Client: What is the target, and where does the binder sit on it?

Consultant: It is subunit IIA of a PTS fructose transporter from Enterobacteriaceae. The site spans several loops and neighbouring helices, mixing hydrophobic side chains with exposed backbone.

Client: Here is the target sequence: MAALTASCIDLNIQGNGAYSVLKQLATMALQNGFITDSHQFLQTLLLREKMHSTGFGSGVAVPHGKSACVKQPFVLFARKAQAIDWKASDGEDVNCWICLGVPQSGEEDQVKIIGTLCRKIIHQDFIHQLQQGDADQVLALLNQTLSS

And here is the starting nanobody: QVQLQESGGGLVQAGGSLRLSCAASERLSSLLYMGWFRQGPGKEREFAAAINLGLDYPYYADSVKGRFTISRDNDKNTVYLQMNSLKPDDTAVYYCAATRGRRRRYGSYRFEYDYWGQGTQVTVSS

Predicted starting complex, target first:
């Protein structure tokens, strides 16, 4: 997986519901050249959320999906000032999203990247940096996390 | 509110295997973590394994990595702990625990579980 660049980070996304947030994440993936079809990737993300909310708790969710429209494994980060309902089990609204996409053959990459994130998002200081960091800080944090 | 019922404990020889089950009284999709803790004779209760139910990701204590495997069956609202290559030091009461994550601090898979089972005894003899 290539390192994240500044265009993979958006700290001020808009929208007032899960559909609009996931649509913006798919649009970001398209604009970065990671996917060939934003509608197909959006449907993949929606289907995945319906199975079990990807809300980790503490305001963070990990929308993810495997799709033929994904060219290479990628990670995006988005934050929103106003948190929205993500049906997280802790009852907290979500305002931070770490979005992951992998190619149809990318199941092993998906498992590895999600595992890496799961080992980090359990730490209070990691979550705090995602919630409070500026774009450069968040970018550096995610690149350090995902490079190992 | 969430009721947890463990089963599968017993006596086994060192090197053997057991599978523990923990049935929850509600759907697993309403929970953030389910996990297993253990308390050996004269010891404090310690973390053994947990699963993030939304991301389907397991966590293990170093003392059990490679020997224990946590898994789930959503249709049965049940989490399992497969314990292989058991050692006498694994002798303990094993408790199932669950949390929704409400009012929790980060890193909660090791701490601050809200619901607890009664425990099941595992005894490993040489």

How should I read your answers?

Consultant: All structures and outcomes come from computation, not from experiment. Numbering runs sequentially along each chain, with no antibody scheme. Each mutant is built on and compared with the incumbent, the best design so far.

Client: If we make S30K/N52I/G101D in the nanobody, do we lose affinity?

Consultant: Yes, predicted affinity falls. Ser30 in CDR1, Asn52 in CDR2 and Gly101 in CDR3 only graze the target's Ser89, Phe56 and Asp90, respectively. The mutant cannot be placed reliably, so its contacts are unknown. An aspartate near Asp90 might be repelled, but any of the changes could be responsible.

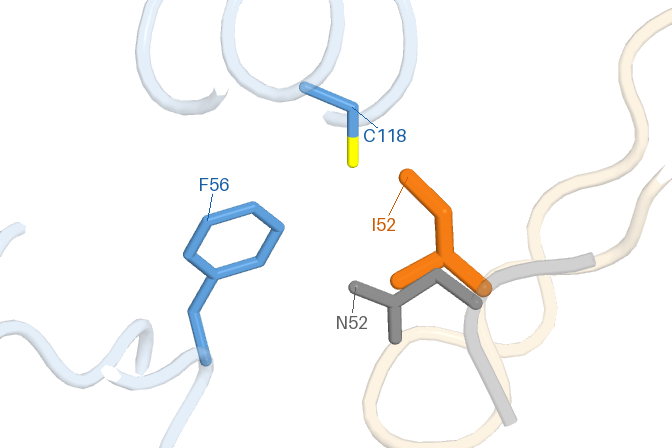
N52I beside target Phe56 and Cys118, with the old side chain gray, the new one orange and target residues blue. These views use one predicted model apiece and draw its polar contacts as dashes; the text follows the consensus of the predictions, so the two can differ.

Client: Tag the L55I mutant as better, worse or a tie.

Consultant: Worse, by prediction. Leu55 in CDR2 rests against the target's Val62 and Cys118, and with isoleucine no dependable binding arrangement emerges. Both are hydrophobic and equal in size, so shape probably matters: isoleucine branches closer to the backbone.

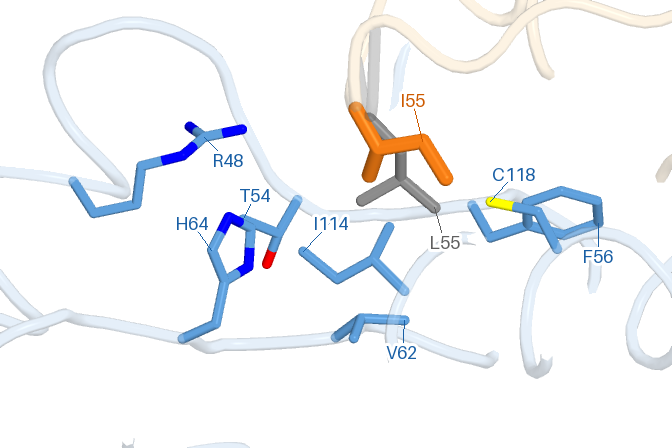
L55I overlaid on the earlier pose, among target residues including Thr54, Val62 and Cys118.

Client: Suppose someone swaps in G54S. Is that an upgrade for binding?

Consultant: Yes, a predicted upgrade, and it becomes the incumbent. Gly54 in CDR2 hydrogen-bonds through its backbone to the target's Arg48. Serine keeps that bond and adds bonds to the backbone of target Ser53 and Gly55, while the binder's Leu55 gains contact with target Thr54. A small hydroxyl seems well suited to this loop's exposed backbone.

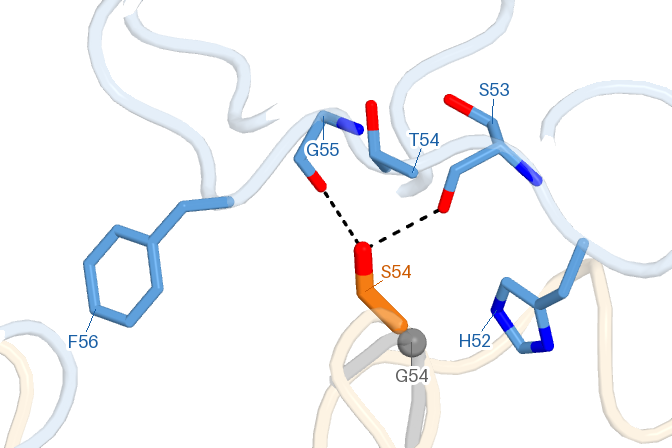
G54S beside the target stretch from His52 to Phe56.

Client: Would S30N/S54T/Y57V disrupt binding?

Consultant: Yes, modelled binding is severely disrupted. In the incumbent, Ser30 brushes target Ser89, Ser54 bonds to the target loop, and Tyr57 in CDR2 lies on target Gly115 and Cys118 while hydrogen-bonding to Arg119. The mutant has no trustworthy placement. Valine lacks tyrosine's reach and threonine's methyl may crowd the loop, but the effects cannot be separated.

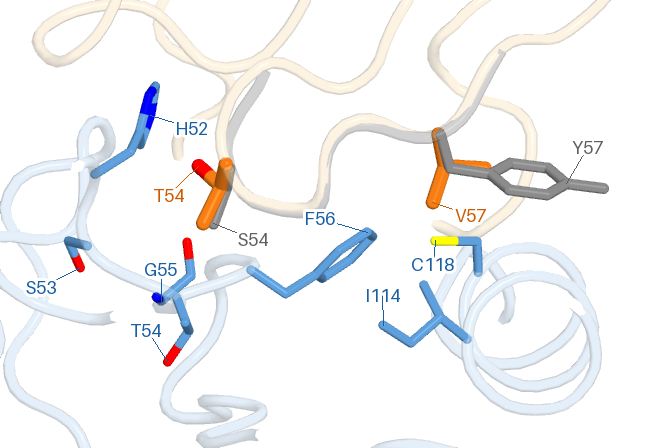
S54T and Y57V overlaid on the earlier pose, with target His52 to Phe56, Ile114 and Cys118.

Client: Evaluate S29H/R102S: better binder, worse binder, or equivalent?

Consultant: A worse binder, as computed. In CDR1, His29 keeps serine's contact with target His52 and adds a backbone hydrogen bond to it. In CDR3, Arg102 lies against target Asp90, which serine hardly reaches. Losing a long, positive side chain beside that acid may outweigh the new bond.

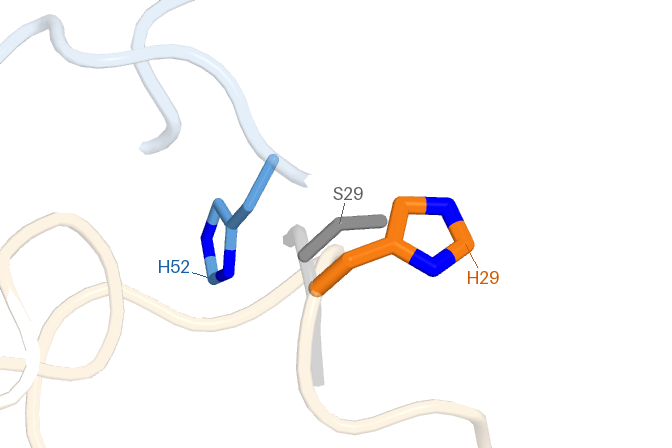
S29H beside target His52.

Client: Estimate whether L28T/Y57F improves, impairs or maintains binding.

Consultant: It is expected to impair binding. Position 28 in CDR1 only skims target His52 with either residue. Phe57 lies against target Gly115, Cys118 and Arg119, but lacks the hydroxyl for tyrosine's hydrogen bond to Arg119. That loss is a plausible cause, though L28T may contribute.

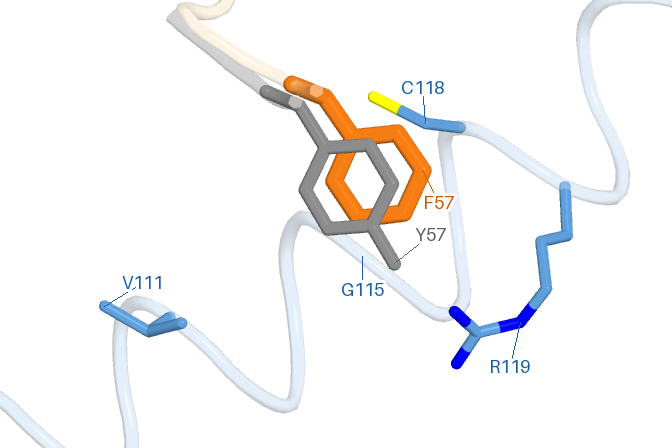
Y57F with target Val111, Gly115, Cys118 and Arg119.

Client: If we make S29Q/R105T, do we lose affinity?

Consultant: No, we gain predicted affinity, and both changes join the incumbent. Gln29 sits against target His52 as serine does, and position 105 in CDR3 has no lasting target contact before or after. These contacts do not explain the gain.

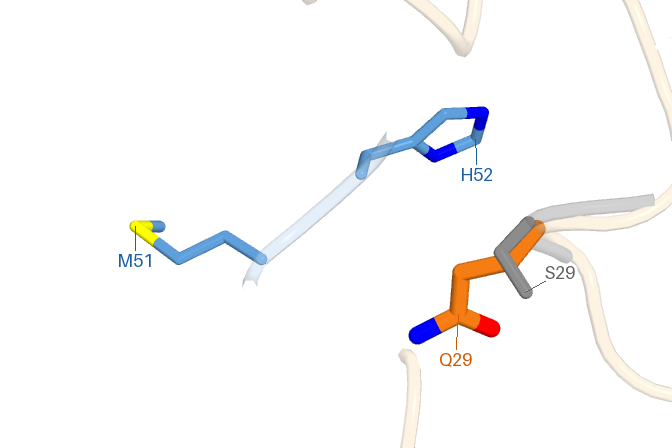
S29Q beside target Met51 and His52.

Client: How would you tag L31K/Y33R: better, worse or a tie?

Consultant: Much worse, in the prediction. In CDR1, Leu31 lightly touches target His52 and Ser89, while Tyr33 grazes target Phe56 and Ile122. The mutant's placement is uncertain. A charge near that hydrophobic pair may be costly, or the original residues may support the binder's loop.

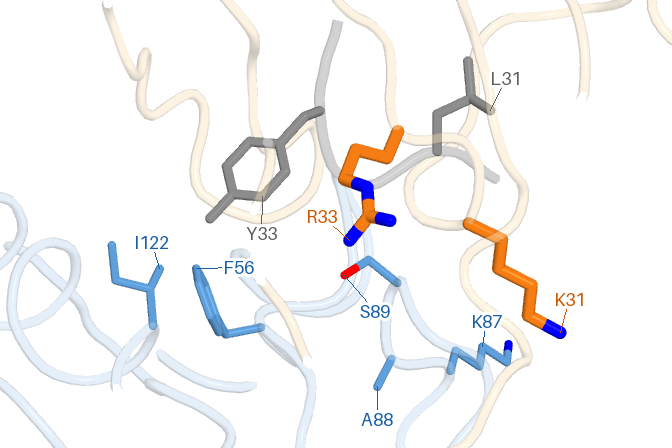
L31K and Y33R with target Phe56, Lys87, Ala88, Ser89 and Ile122.

Client: Suppose we swap in Q29R/G101A. Is that an upgrade?

Consultant: No, a large predicted downgrade. Arg29 still leans on target His52, and Ala101, like glycine, scarcely meets target Asp90. The binder's Arg102 even gains contact with target Phe56 and hydrogen bonds to Ser58 and the Ile121 backbone. The contacts leave this loss unexplained, and show that added contacts need not mean a better design.

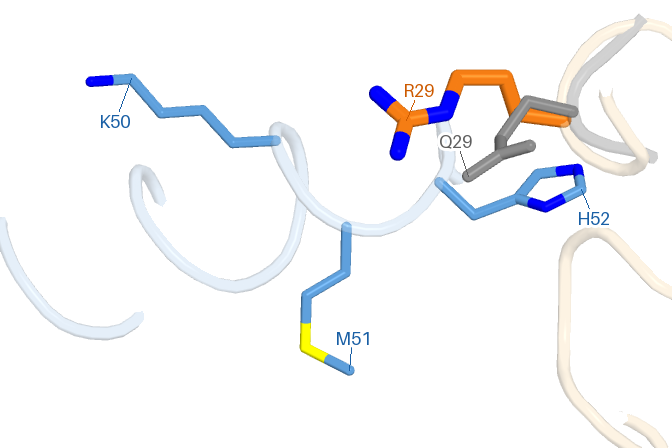
Q29R with target Lys50, Met51 and His52.

Client: Would Q29R/R100N/R102H disrupt binding?

Consultant: Yes, binding is predicted to suffer. Arg29 stays on target His52 and adds a hydrogen bond to the Lys50 backbone. In CDR3, Asn100 keeps the backbone pairing with target Asp90 but loses the bond to Ser89, while His102 stays against Asp90 and bonds to Ser89's backbone. The binder's Ser54 also loses its bond to target Ser53. The new bonds may not repay those lost.

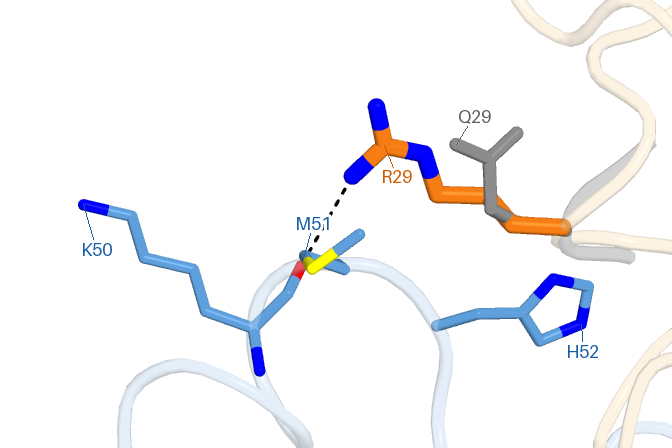
Q29R beside the target stretch from Lys50 to His52.

Client: Evaluate Y33V/L53Y: better, worse or equivalent?

Consultant: A far worse binder, as modelled. Val33 gives up tyrosine's light contact with target Phe56 and Ile122. In CDR2, Tyr53 rests on target His52 in place of Leu53's backbone hydrogen bond to it. The nanobody shifts: its Ser54 gains a backbone bond to target His52 and its Tyr59 meets Cys118, but its Gln29 leaves His52 and its Arg100 loses the backbone bonds to Ser89 and Asp90. The redistributed bulk may pull it away from that loop.

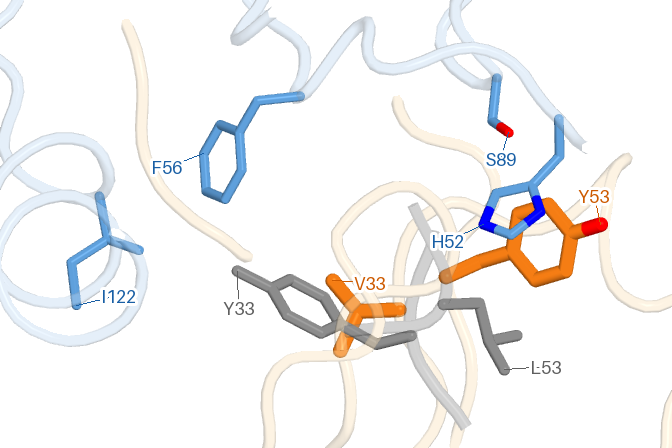
L53Y and Y33V with target His52, Phe56, Ser89 and Ile122.

Client: Estimate whether Y106S/Y109K/D114E improves, impairs or maintains binding.

Consultant: It is predicted to improve binding, and all three CDR3 changes enter the incumbent. Of the replaced residues, only Tyr109 steadily touches the target at this stage, at Ile122, and none of the new ones does. Elsewhere, the binder's Arg104 gains a hydrogen bond to the target's Ile122 backbone and contact with Gln124, and the binder's Tyr57 reaches target Ile114. The benefit may come indirectly from CDR3 resettling, with no single change identifiable as the cause.

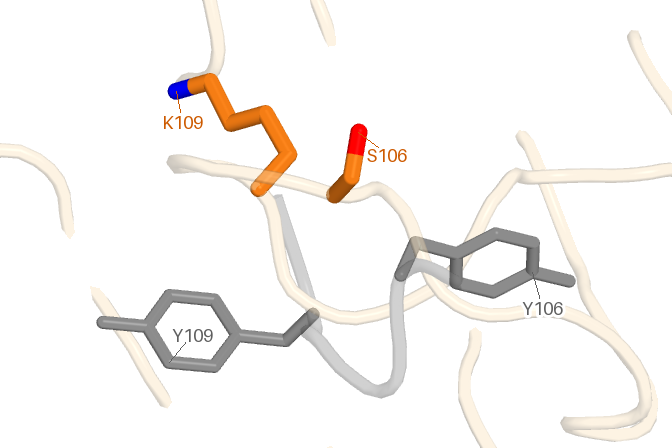
Y109K and Y106S, with the old binder overlaid on the new pose and no target residue close enough to draw.

Client: If we make P58T, do we lose affinity?

Consultant: No, predicted affinity is about the same, and the incumbent keeps Pro58. Neither residue at this CDR2 position makes persistent contact with the target, which fits the tie.

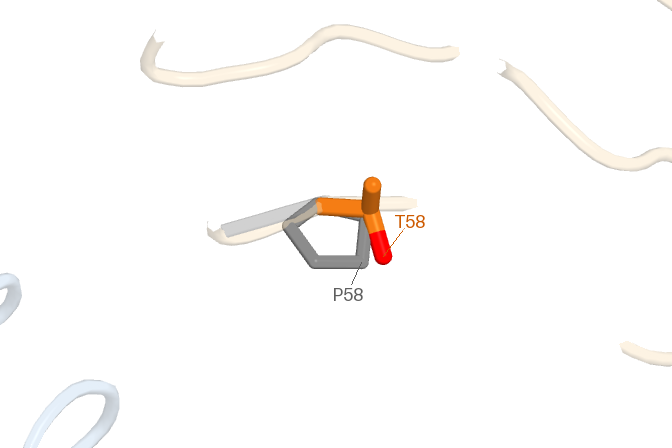
P58T, with no target residue close enough to draw.

Client: Tag L32P as better, worse or a tie.

Consultant: Worse, by a wide computed margin. Leu32 in CDR1 presses against target Phe56, and the proline mutant finds no convincing placement. Proline has less hydrophobic reach and restricts the backbone, so it may both weaken that contact and distort the loop.

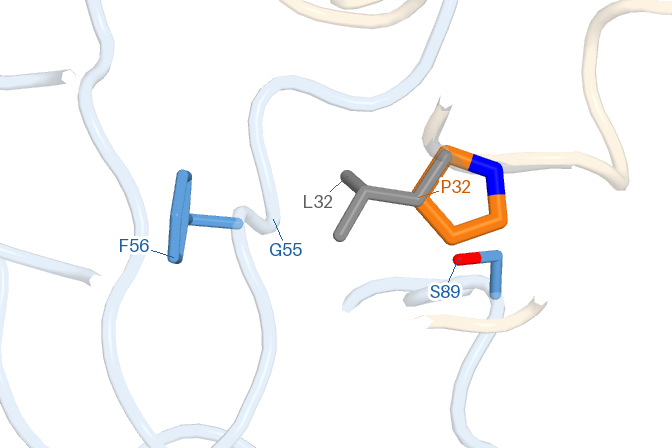
L32P overlaid on the earlier pose, with target Gly55, Phe56 and Ser89.

Client: Suppose someone swaps in S30R/Y33F/P58T. Would that be an upgrade?

Consultant: No, a steep downgrade is predicted. Position 30 still grazes target Ser89, position 33 still brushes target Phe56 and Ile122, and position 58 stays out of contact. The binder's Tyr57 loses target Ile114, which seems too little to explain the drop. Since P58T alone is a tie, suspicion falls on S30R, Y33F or the combination.

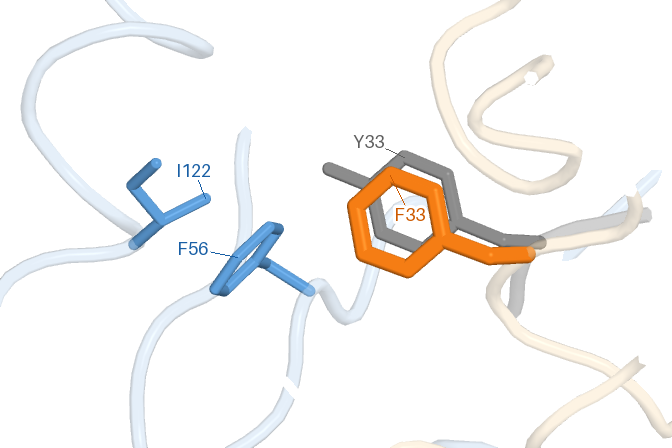
Y33F with target Phe56 and Ile122.

Client: Would S54G disrupt binding?

Consultant: Yes, predicted binding is badly disrupted, so Ser54 stays. Glycine retains the backbone bond to target Arg48 but loses those to Ser53 and Gly55. The binder's Gln29 also loses a bond to the target's Met51 backbone, while its Tyr59 gains one to the Cys118 backbone. This reversal supports the idea that serine's hydroxyl matters.

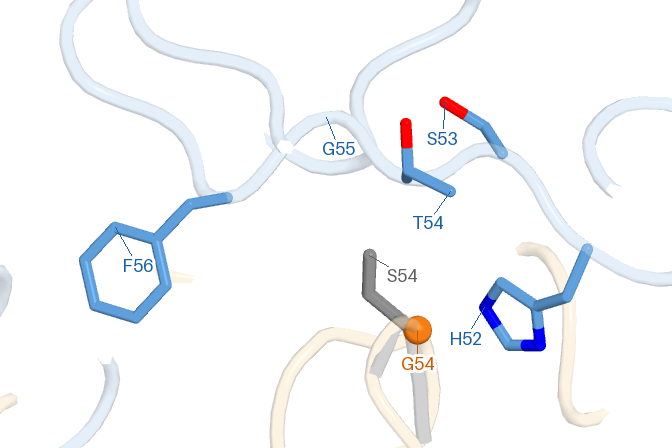
S54G beside the target stretch from His52 to Phe56.

Client: Which design is best overall?

Consultant: The one carrying S29Q/G54S/R105T/Y106S/Y109K/D114E. It is predicted to bind far better than the start, with moderate confidence in the modelled interface.

Its sequence is: QVQLQESGGGLVQAGGSLRLSCAASERLQSLLYMGWFRQGPGKEREFAAAINLSLDYPYYADSVKGRFTISRDNDKNTVYLQMNSLKPDDTAVYYCAATRGRRRTSGSKRFEYEYWGQGTQVTVSS

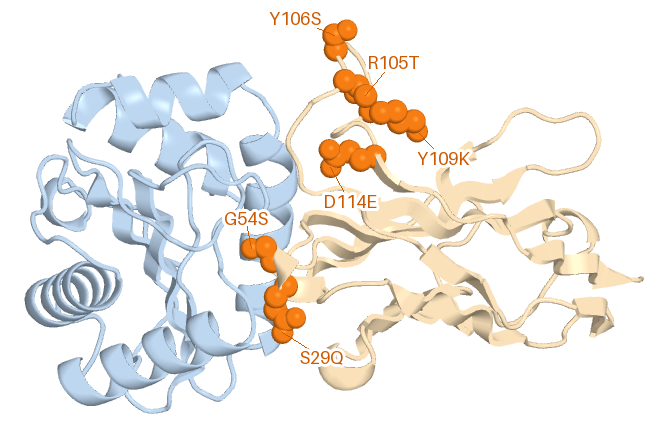
The whole final complex, with the target pale blue, the binder pale orange and side chains that differ from the start as orange spheres.

Client: What does this target want from a binder?

Consultant: The predictions favor an interface centred on CDR2. The clearest preferences are serine at 54, bonding to the backbone of target Ser53 and Gly55, and leucine at 55, fitting against target Thr54, Val62 and Cys118. Tyrosine at 57 offers a ring to the target's helix and a hydroxyl to Arg119, though it is never changed alone.

In CDR1, they favor hydrophobic Leu32 against target Phe56, with polar Gln29 beside target Met51 and His52. In CDR3, Arg100 holds the target's Ser89 and Asp90 through its backbone, positive Arg102 lies against Asp90, Arg104 reaches Ser58, Ile122 and Gln124, and aromatic Phe111 covers Phe56 and Ile122.

They disfavor glycine at binder position 54, isoleucine at 55 and proline at 32. With less certainty, because the changes come in groups, they also argue against arginine at 29 and against replacing Ser30, Tyr33 or Gly101, however lightly those three touch the target.